# Shaping a minibinder against an archaeal anthranilate phosphoribosyltransferase

The target's only tyrosine sits on a strand, at a site of largely hydrophobic strand residues and adjoining loops. The target is an archaeal anthranilate phosphoribosyltransferase protein, possibly just one domain, and the binder has 70 residues. All structures and binding changes here are computed by a model, and none is measured.

Target: MTRAYVMLNCELGAEADVAEKLRGTDGVVDVFETIGAHDMMVVLEADNFEKAREAVTWGIQRLEKVRSTATLIRKD

Starting binder: MKRYKVFIYDPDGDVELVDALVARDDDSADIEYDGRRLHGTAVSDEPGTFRARNANGEDLLVHVVARVEQ

Predicted starting complex, target first:
Amino acid sequence: MTRAYVMLNCELGAEADVAEKLRGTDGVVDVFETIGAHDMMVVLEADNFEKAREAVTWGIQRLEKVRSTATLIRKD
Amino acid sequence: MKRYKVFIYDPDGDVELVDALVARDDDSADIEYDGRRLHGTAVSDEPGTFRARNANGEDLLVHVVARVEQ
Repeated sequence: MTRAYVMLNCELGAEADVAEKLRGTDGVVDVFETIGAHDMMVVLEADNFEKAREAVTWGIQRLEKVRSTATLIRKD
Repeated sequence: MKRYKVFIYDPDGDVELVDALVARDDDSADIEYDGRRLHGTAVSDEPGTFRARNANGEDLLVHVVARVEQ
């Protein structure tokens, strides 16, 4: 299992909608508001590094109204 | 102390997200998690990030990410 931590910013006013969609996305285990420069963080689990990277790209980065992301993928 | 989610960057460069009790100001933080106590000093130009040492004398970075509602 591999964890990814994705900090993201949304379009103004879209935070609740984006969070709802993220919580319904396979592999997402938590979504919460963050302190500082980003609006929220997503905790994602996947089978391996390649699957985690795919989930970030297709499950998170492609979502409408997500403006930017910063991703950390945990080493084993 | 208040409850936060924090990143712990260990000496091997790996990262862990933990729930921790934190009491902080602009210059320093006391961090308690998983039966451990750390005292961190603020890192210049990185708000919410503190440099601390573990019991073995190894450097850790602690980044406070979010408040946990209790």

Each variant edits the working design, the best binder so far, and is compared with it. The starting binder has no reliable predicted pose.

## V65E

Binder Val65, on strand 6, has no established contacts. What does glutamate do here?

Result: The variant ranks lower. Its placement stays uncertain, so contacts cannot explain why.

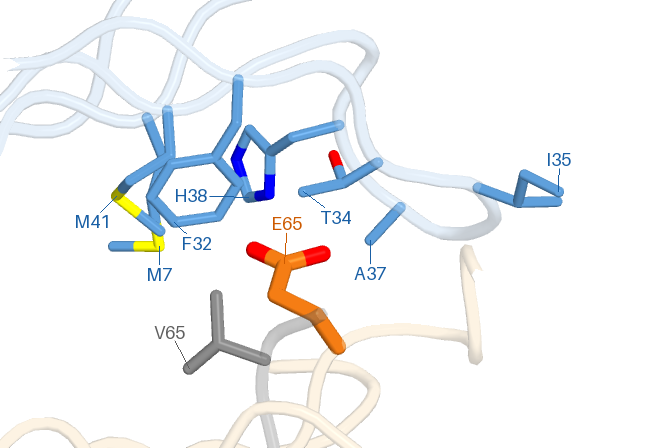
V65E near target Phe32, Ile35 and Met41, with the old side chain gray, the new one orange and target residues blue. These views use one predicted model apiece and draw its polar contacts as dashes; the text counts only contacts that most of the models share.

## F7W

Binder Phe7, on strand 1, also has no known partner. How does the larger tryptophan compare?

Result: It scores below the working design, again without a pose to interpret.

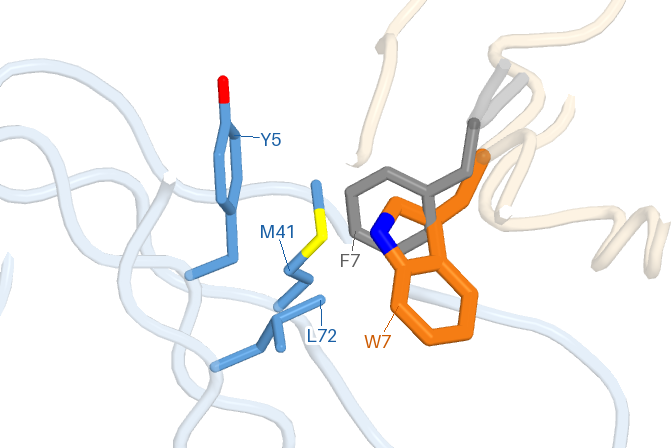
F7W with target Tyr5, Met41 and Leu72.

## F7I + Y9F + G13Y

Binder Phe7 and Tyr9 on strand 1 and Gly13 on strand 2 have no defined contacts. What if all three change?

Result: Predicted affinity increases, and this becomes the working design. A pose emerges: binder Ile7 rests against target Tyr5 and Met41, Phe9 meets target Leu72, and Tyr13 grazes target Arg74. Hydrophobic packing plausibly helps, but no single edit can take the credit.

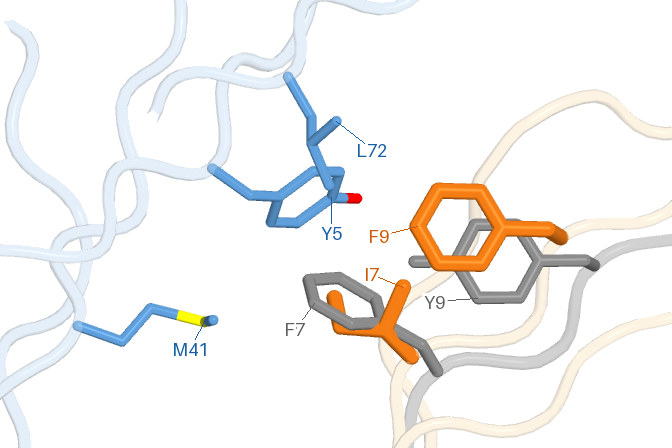
F7I + Y9F with target Tyr5, Met41 and Leu72.

## E16L

Binder Glu16, on strand 2, only brushes target Tyr5 and Arg74. What happens with leucine?

Result: The variant is predicted to bind far worse and cannot be placed reliably. A negative charge near the target arginine may matter even without close contact.

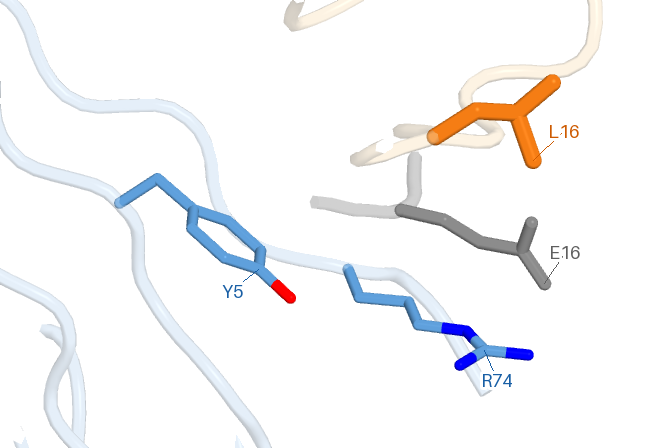
E16L with target Tyr5 and Arg74.

## V65F

Binder Val65 now lies against target Phe32 and Met41, and its backbone hydrogen-bonds to that of target Ile35. How does an aromatic ring fare?

Result: It ranks far lower, with no dependable pose. The ring probably needs more room than the paired backbones allow.

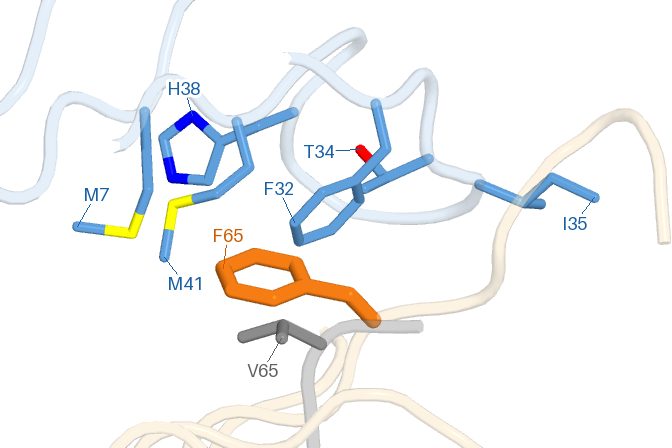
V65F with target Phe32, Ile35 and Met41.

## V65I

Isoleucine keeps the branching of binder Val65 and adds one carbon beside target Phe32 and Met41. What follows?

Result: Predicted affinity decreases sharply and the pose becomes uncertain. Even this small addition fails, suggesting a tight size limit.

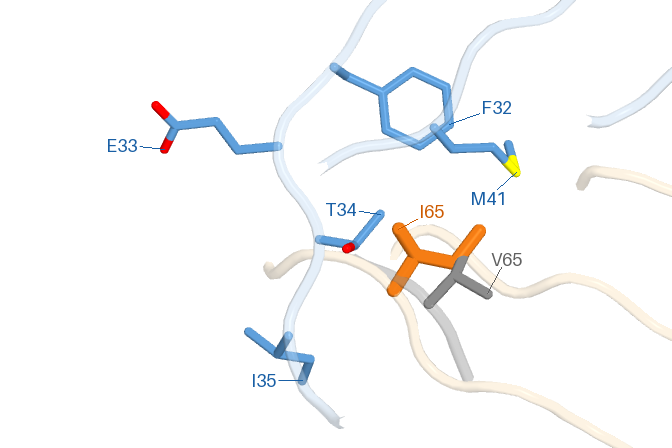
V65I with target Phe32, Ile35 and Met41.

## V15I

Binder Val15, on strand 2, contacts target Tyr5 and Arg74, with a backbone hydrogen bond to the latter. What does isoleucine do here?

Result: The two rank about level, and valine stays. Ile15 keeps target Tyr5 and reaches Leu72 but loses Arg74, so gain and loss may cancel.

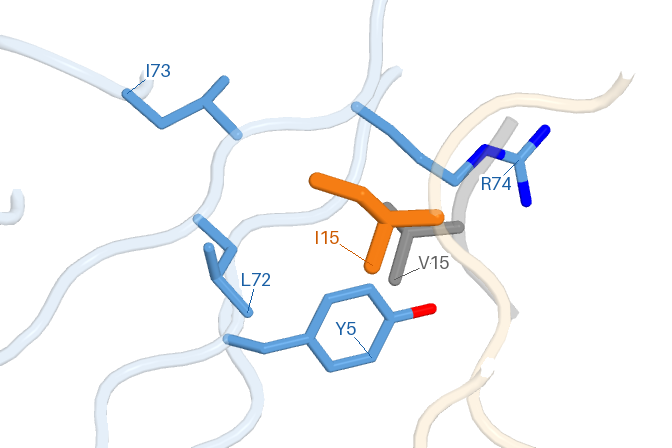
V15I with target Tyr5, Leu72 and Arg74.

## A66I

Binder Ala66, on strand 6, sits against target Phe32. How does a bigger hydrophobic group compare?

Result: The variant is inferior by the score and has no trustworthy pose. There may be space for little beyond a methyl group.

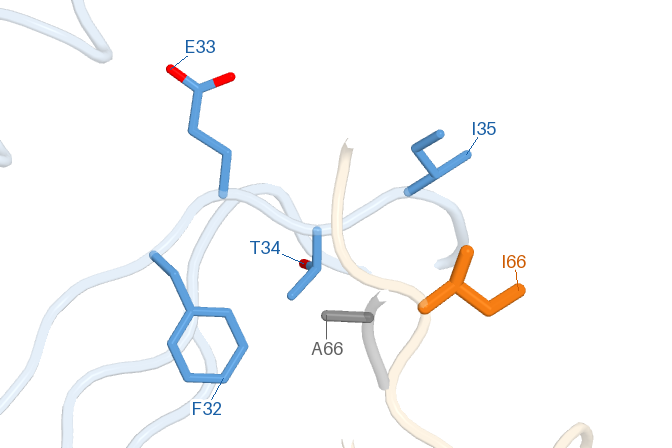
A66I with target Phe32 and Ile35.

## K5R

Binder Lys5, on strand 1, leans on target Phe32. What changes with arginine, also positive?

Result: The variant is predicted to bind better, and the edit is kept. Arg5 retains target Phe32 and adds a salt bridge to target Asp30, probably because its longer, broader side chain reaches the carboxylate more easily.

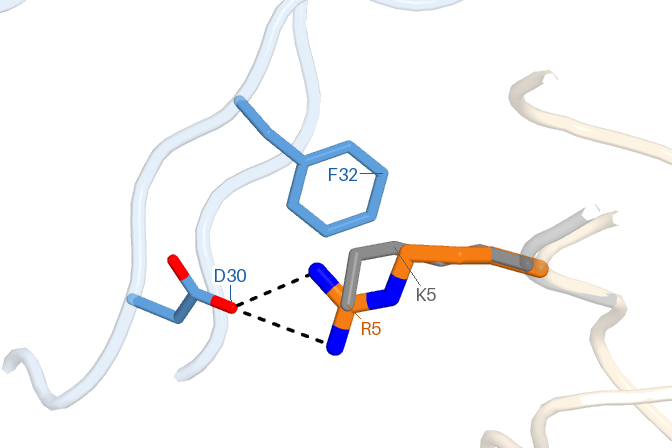
K5R with target Asp30 and Phe32.

## F9M

In the current working design, binder Phe9 has no consistent target contact. What does methionine do?

Result: It scores above the working design and is carried forward. Met9 nestles against target Leu72, where a flexible chain may settle more readily than a rigid ring.

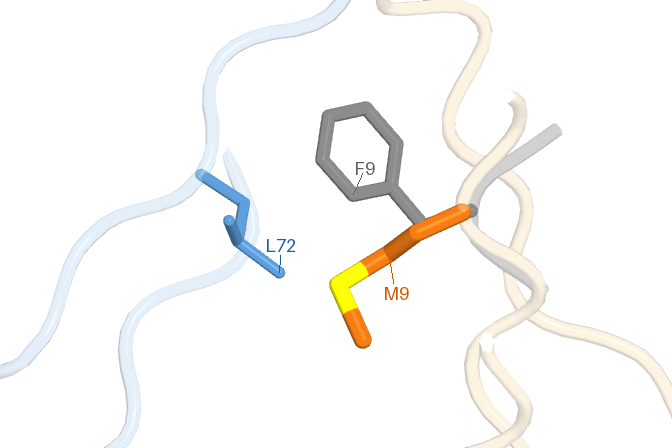
F9M with target Leu72.

## Y13Q + D14E + V64A

Binder Tyr13 skims target Arg74, Asp14 lies against that arginine, and Val64 on strand 6 skims target Ile35. How does this trio of edits fare?

Result: The variant ranks far lower and loses its defined pose. This comparison cannot separate the three effects.

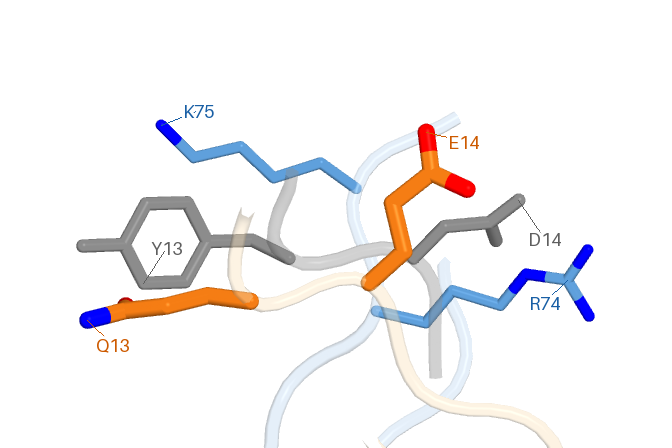
Y13Q + D14E with target Arg74 and Lys75.

## A66L

Binder Ala66 still contacts target Phe32. What about leucine, which branches farther from the backbone than isoleucine?

Result: Predicted affinity decreases steeply, leaving no reliable pose. Both larger side chains lose here, which points to crowding.

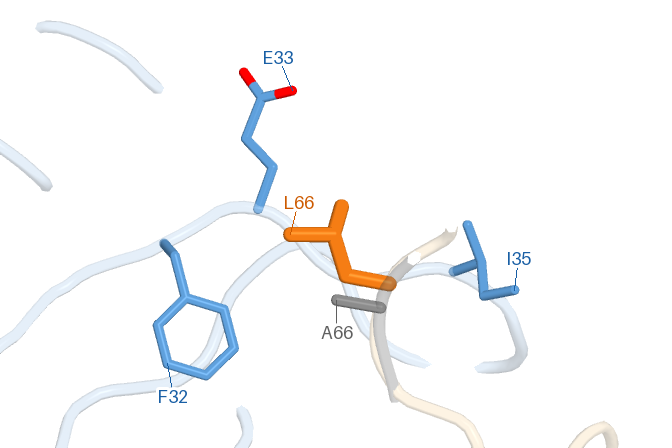
A66L with target Phe32 and Ile35.

## V15M

Binder Val15 now touches target Tyr5, Leu72 and Arg74, keeping its backbone hydrogen bond to Arg74. What does the longer methionine do?

Result: It scores far below the working design. Met15 retains those neighbors and adds target Ile73, but the hydrogen bond disappears, and binder Leu17 loses target Met41. The extra length may push strand 2 out of position.

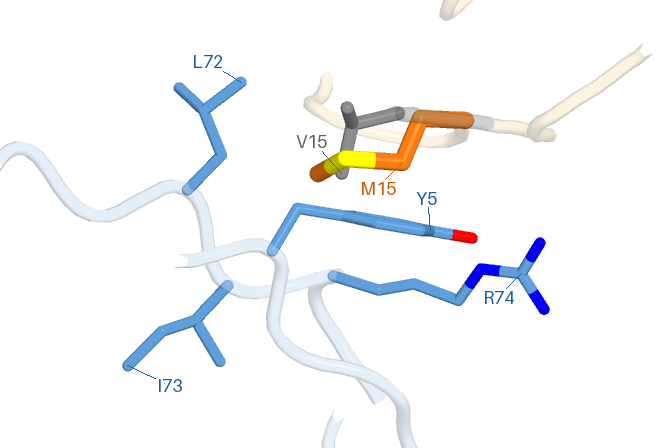
V15M with target Tyr5, Leu72, Ile73 and Arg74.

## Y4V + I7W + Y13Q

On strand 1, binder Tyr4 contacts target Ile35, and Ile7 contacts target Tyr5 and Met41. Binder Tyr13 grazes target Arg74. What if all are replaced?

Result: The variant is predicted to bind far worse, and its placement is unresolved. Tryptophan at position 7 also lost earlier, making its bulk a suspect, though any of these edits could contribute.

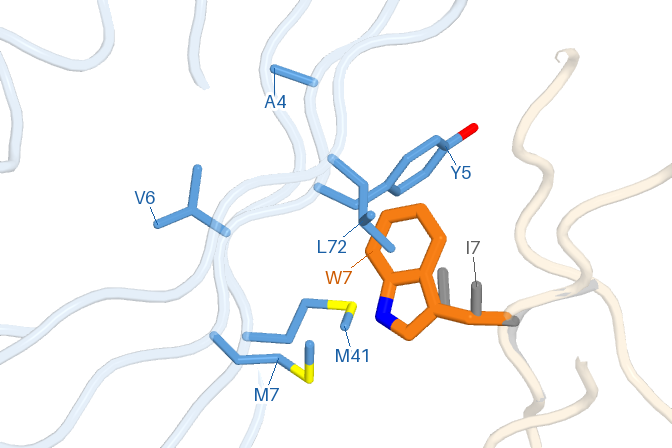
I7W laid onto the earlier design's pose, with target Tyr5, Met41 and Leu72.

## D14E

Binder Asp14, on strand 2, rests against target Arg74. What happens with the same charge on a longer side chain?

Result: It ranks far lower. Glu14 hardly meets target Arg74, and binder Val15 loses its backbone hydrogen bond there, so aspartate's short reach seems important. This edit could account for the loss with Y13Q + D14E + V64A.

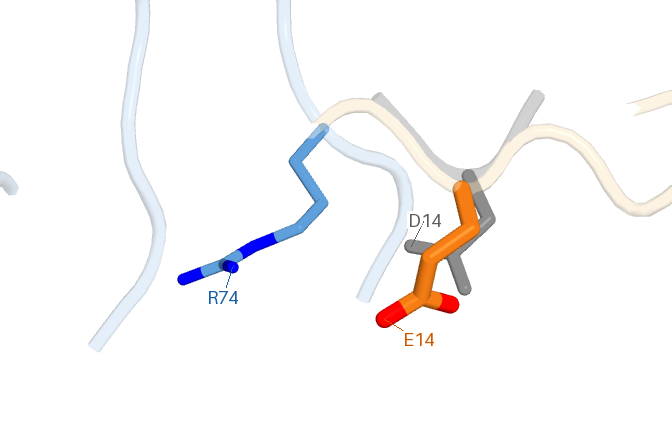
D14E with target Arg74.

## Y13I

Binder Tyr13 makes only glancing contact with target Arg74. How does isoleucine compare?

Result: The variant is superior by the score and becomes the working design. The backbone of Ile13 hydrogen-bonds to target Arg74, and binder Glu16 gains a salt bridge to that arginine. The effect looks indirect: isoleucine favors extended backbones and may align strand 2 better.

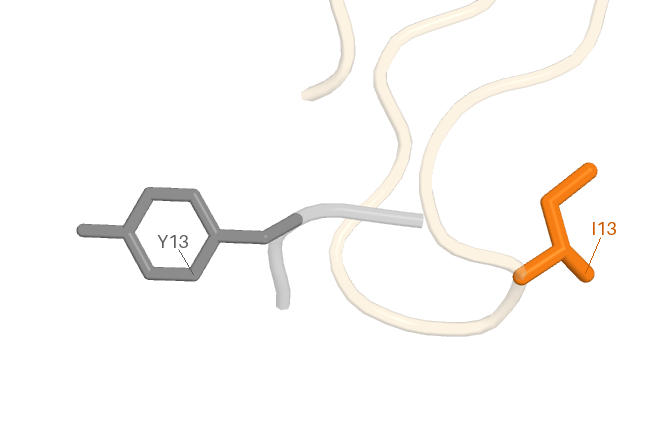
Y13I, with the old binder laid onto the new pose and no target residue close enough to draw.

## E16Y

Binder Glu16 now forms a salt bridge with target Arg74. What does tyrosine do in its place?

Result: Predicted affinity decreases. Tyr16 only brushes target Tyr5 and Arg74. As with leucine, losing the negative charge is the likely cost.

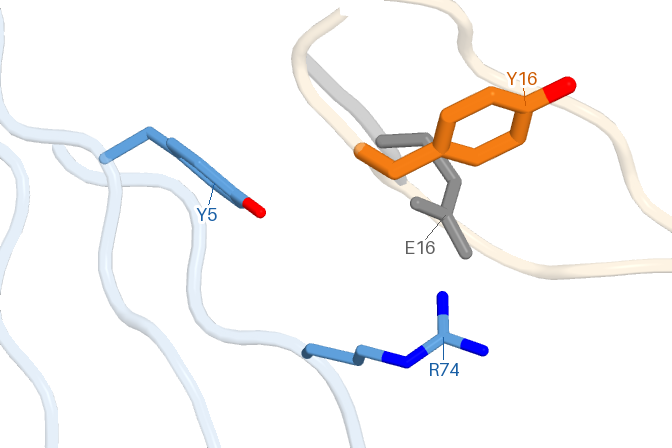
E16Y with target Tyr5 and Arg74.

## L17V

Binder Leu17, on strand 2, contacts target Tyr5, Phe32 and Met41. How does the shorter valine fare?

Result: It scores far below the working design and yields no convincing pose. Valine probably cannot span this hydrophobic patch.

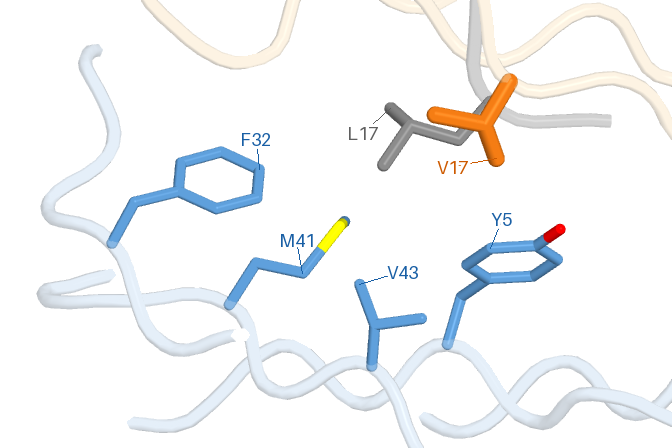
L17V laid onto the earlier design's pose, with target Tyr5, Phe32 and Met41.

## V65H

Binder Val65 still sits against target Phe32 and Met41, its backbone bonded to target Ile35. What does histidine's polar ring do?

Result: The variant is predicted to bind far worse and has no settled pose. Every replacement tried here is larger than valine, and all lose, consistent with a cramped site.

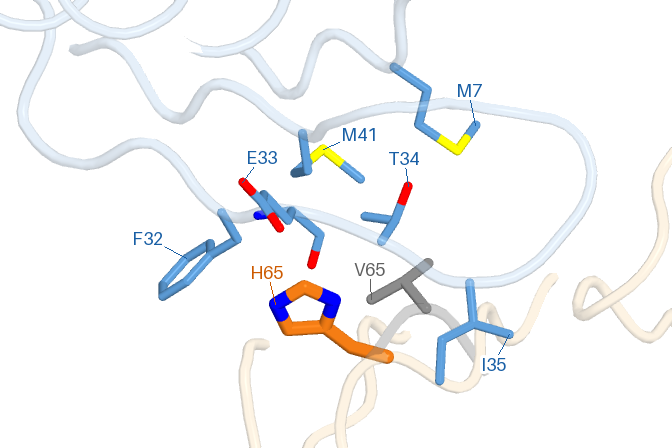
V65H with target Phe32, Ile35 and Met41.

## The final design

The best design carries K5R + F7I + Y9M + G13I relative to the start. It ranks far higher than the starting binder, and its interface is predicted with confidence.

Final binder: MKRYRVIIMDPDIDVELVDALVARDDDSADIEYDGRRLHGTAVSDEPGTFRARNANGEDLLVHVVARVEQ

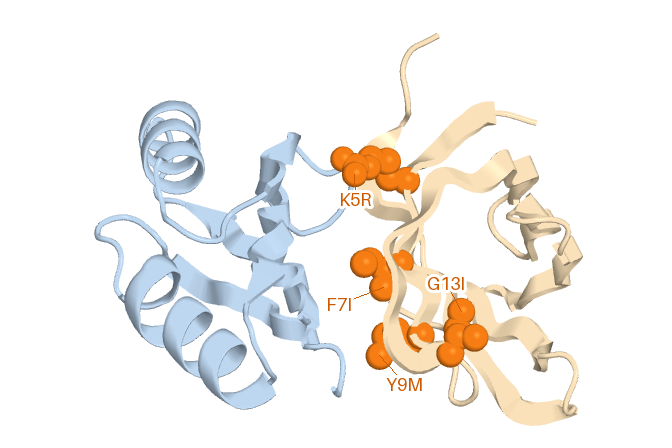
The final complex, with the target pale blue, the binder pale orange and side chains that differ from the start as orange spheres.

## What this target wants

The predictions favor closely fitted hydrophobic side chains over target Tyr5, Phe32, Met41 and Leu72. On the binder, these are isoleucine at 7, methionine at 9, valine at 15 (isoleucine is tolerated), leucine at 17, valine at 65 and alanine at 66. Binder Tyr4 contacts target Ile35 but is never tested alone.

Polar contacts flank this patch. Binder Arg5 pairs with target Asp30, and the backbone of binder Val65 with that of target Ile35. Target Arg74 engages binder Glu16, Asp14 and the backbones of Ile13 and Val15, while Asp14 also hydrogen-bonds to the backbone of target Lys75.

The predictions disfavor enlarging binder positions 65 or 66, tryptophan at 7, methionine at 15, lengthening Asp14, shortening Leu17 and removing the charge at 16.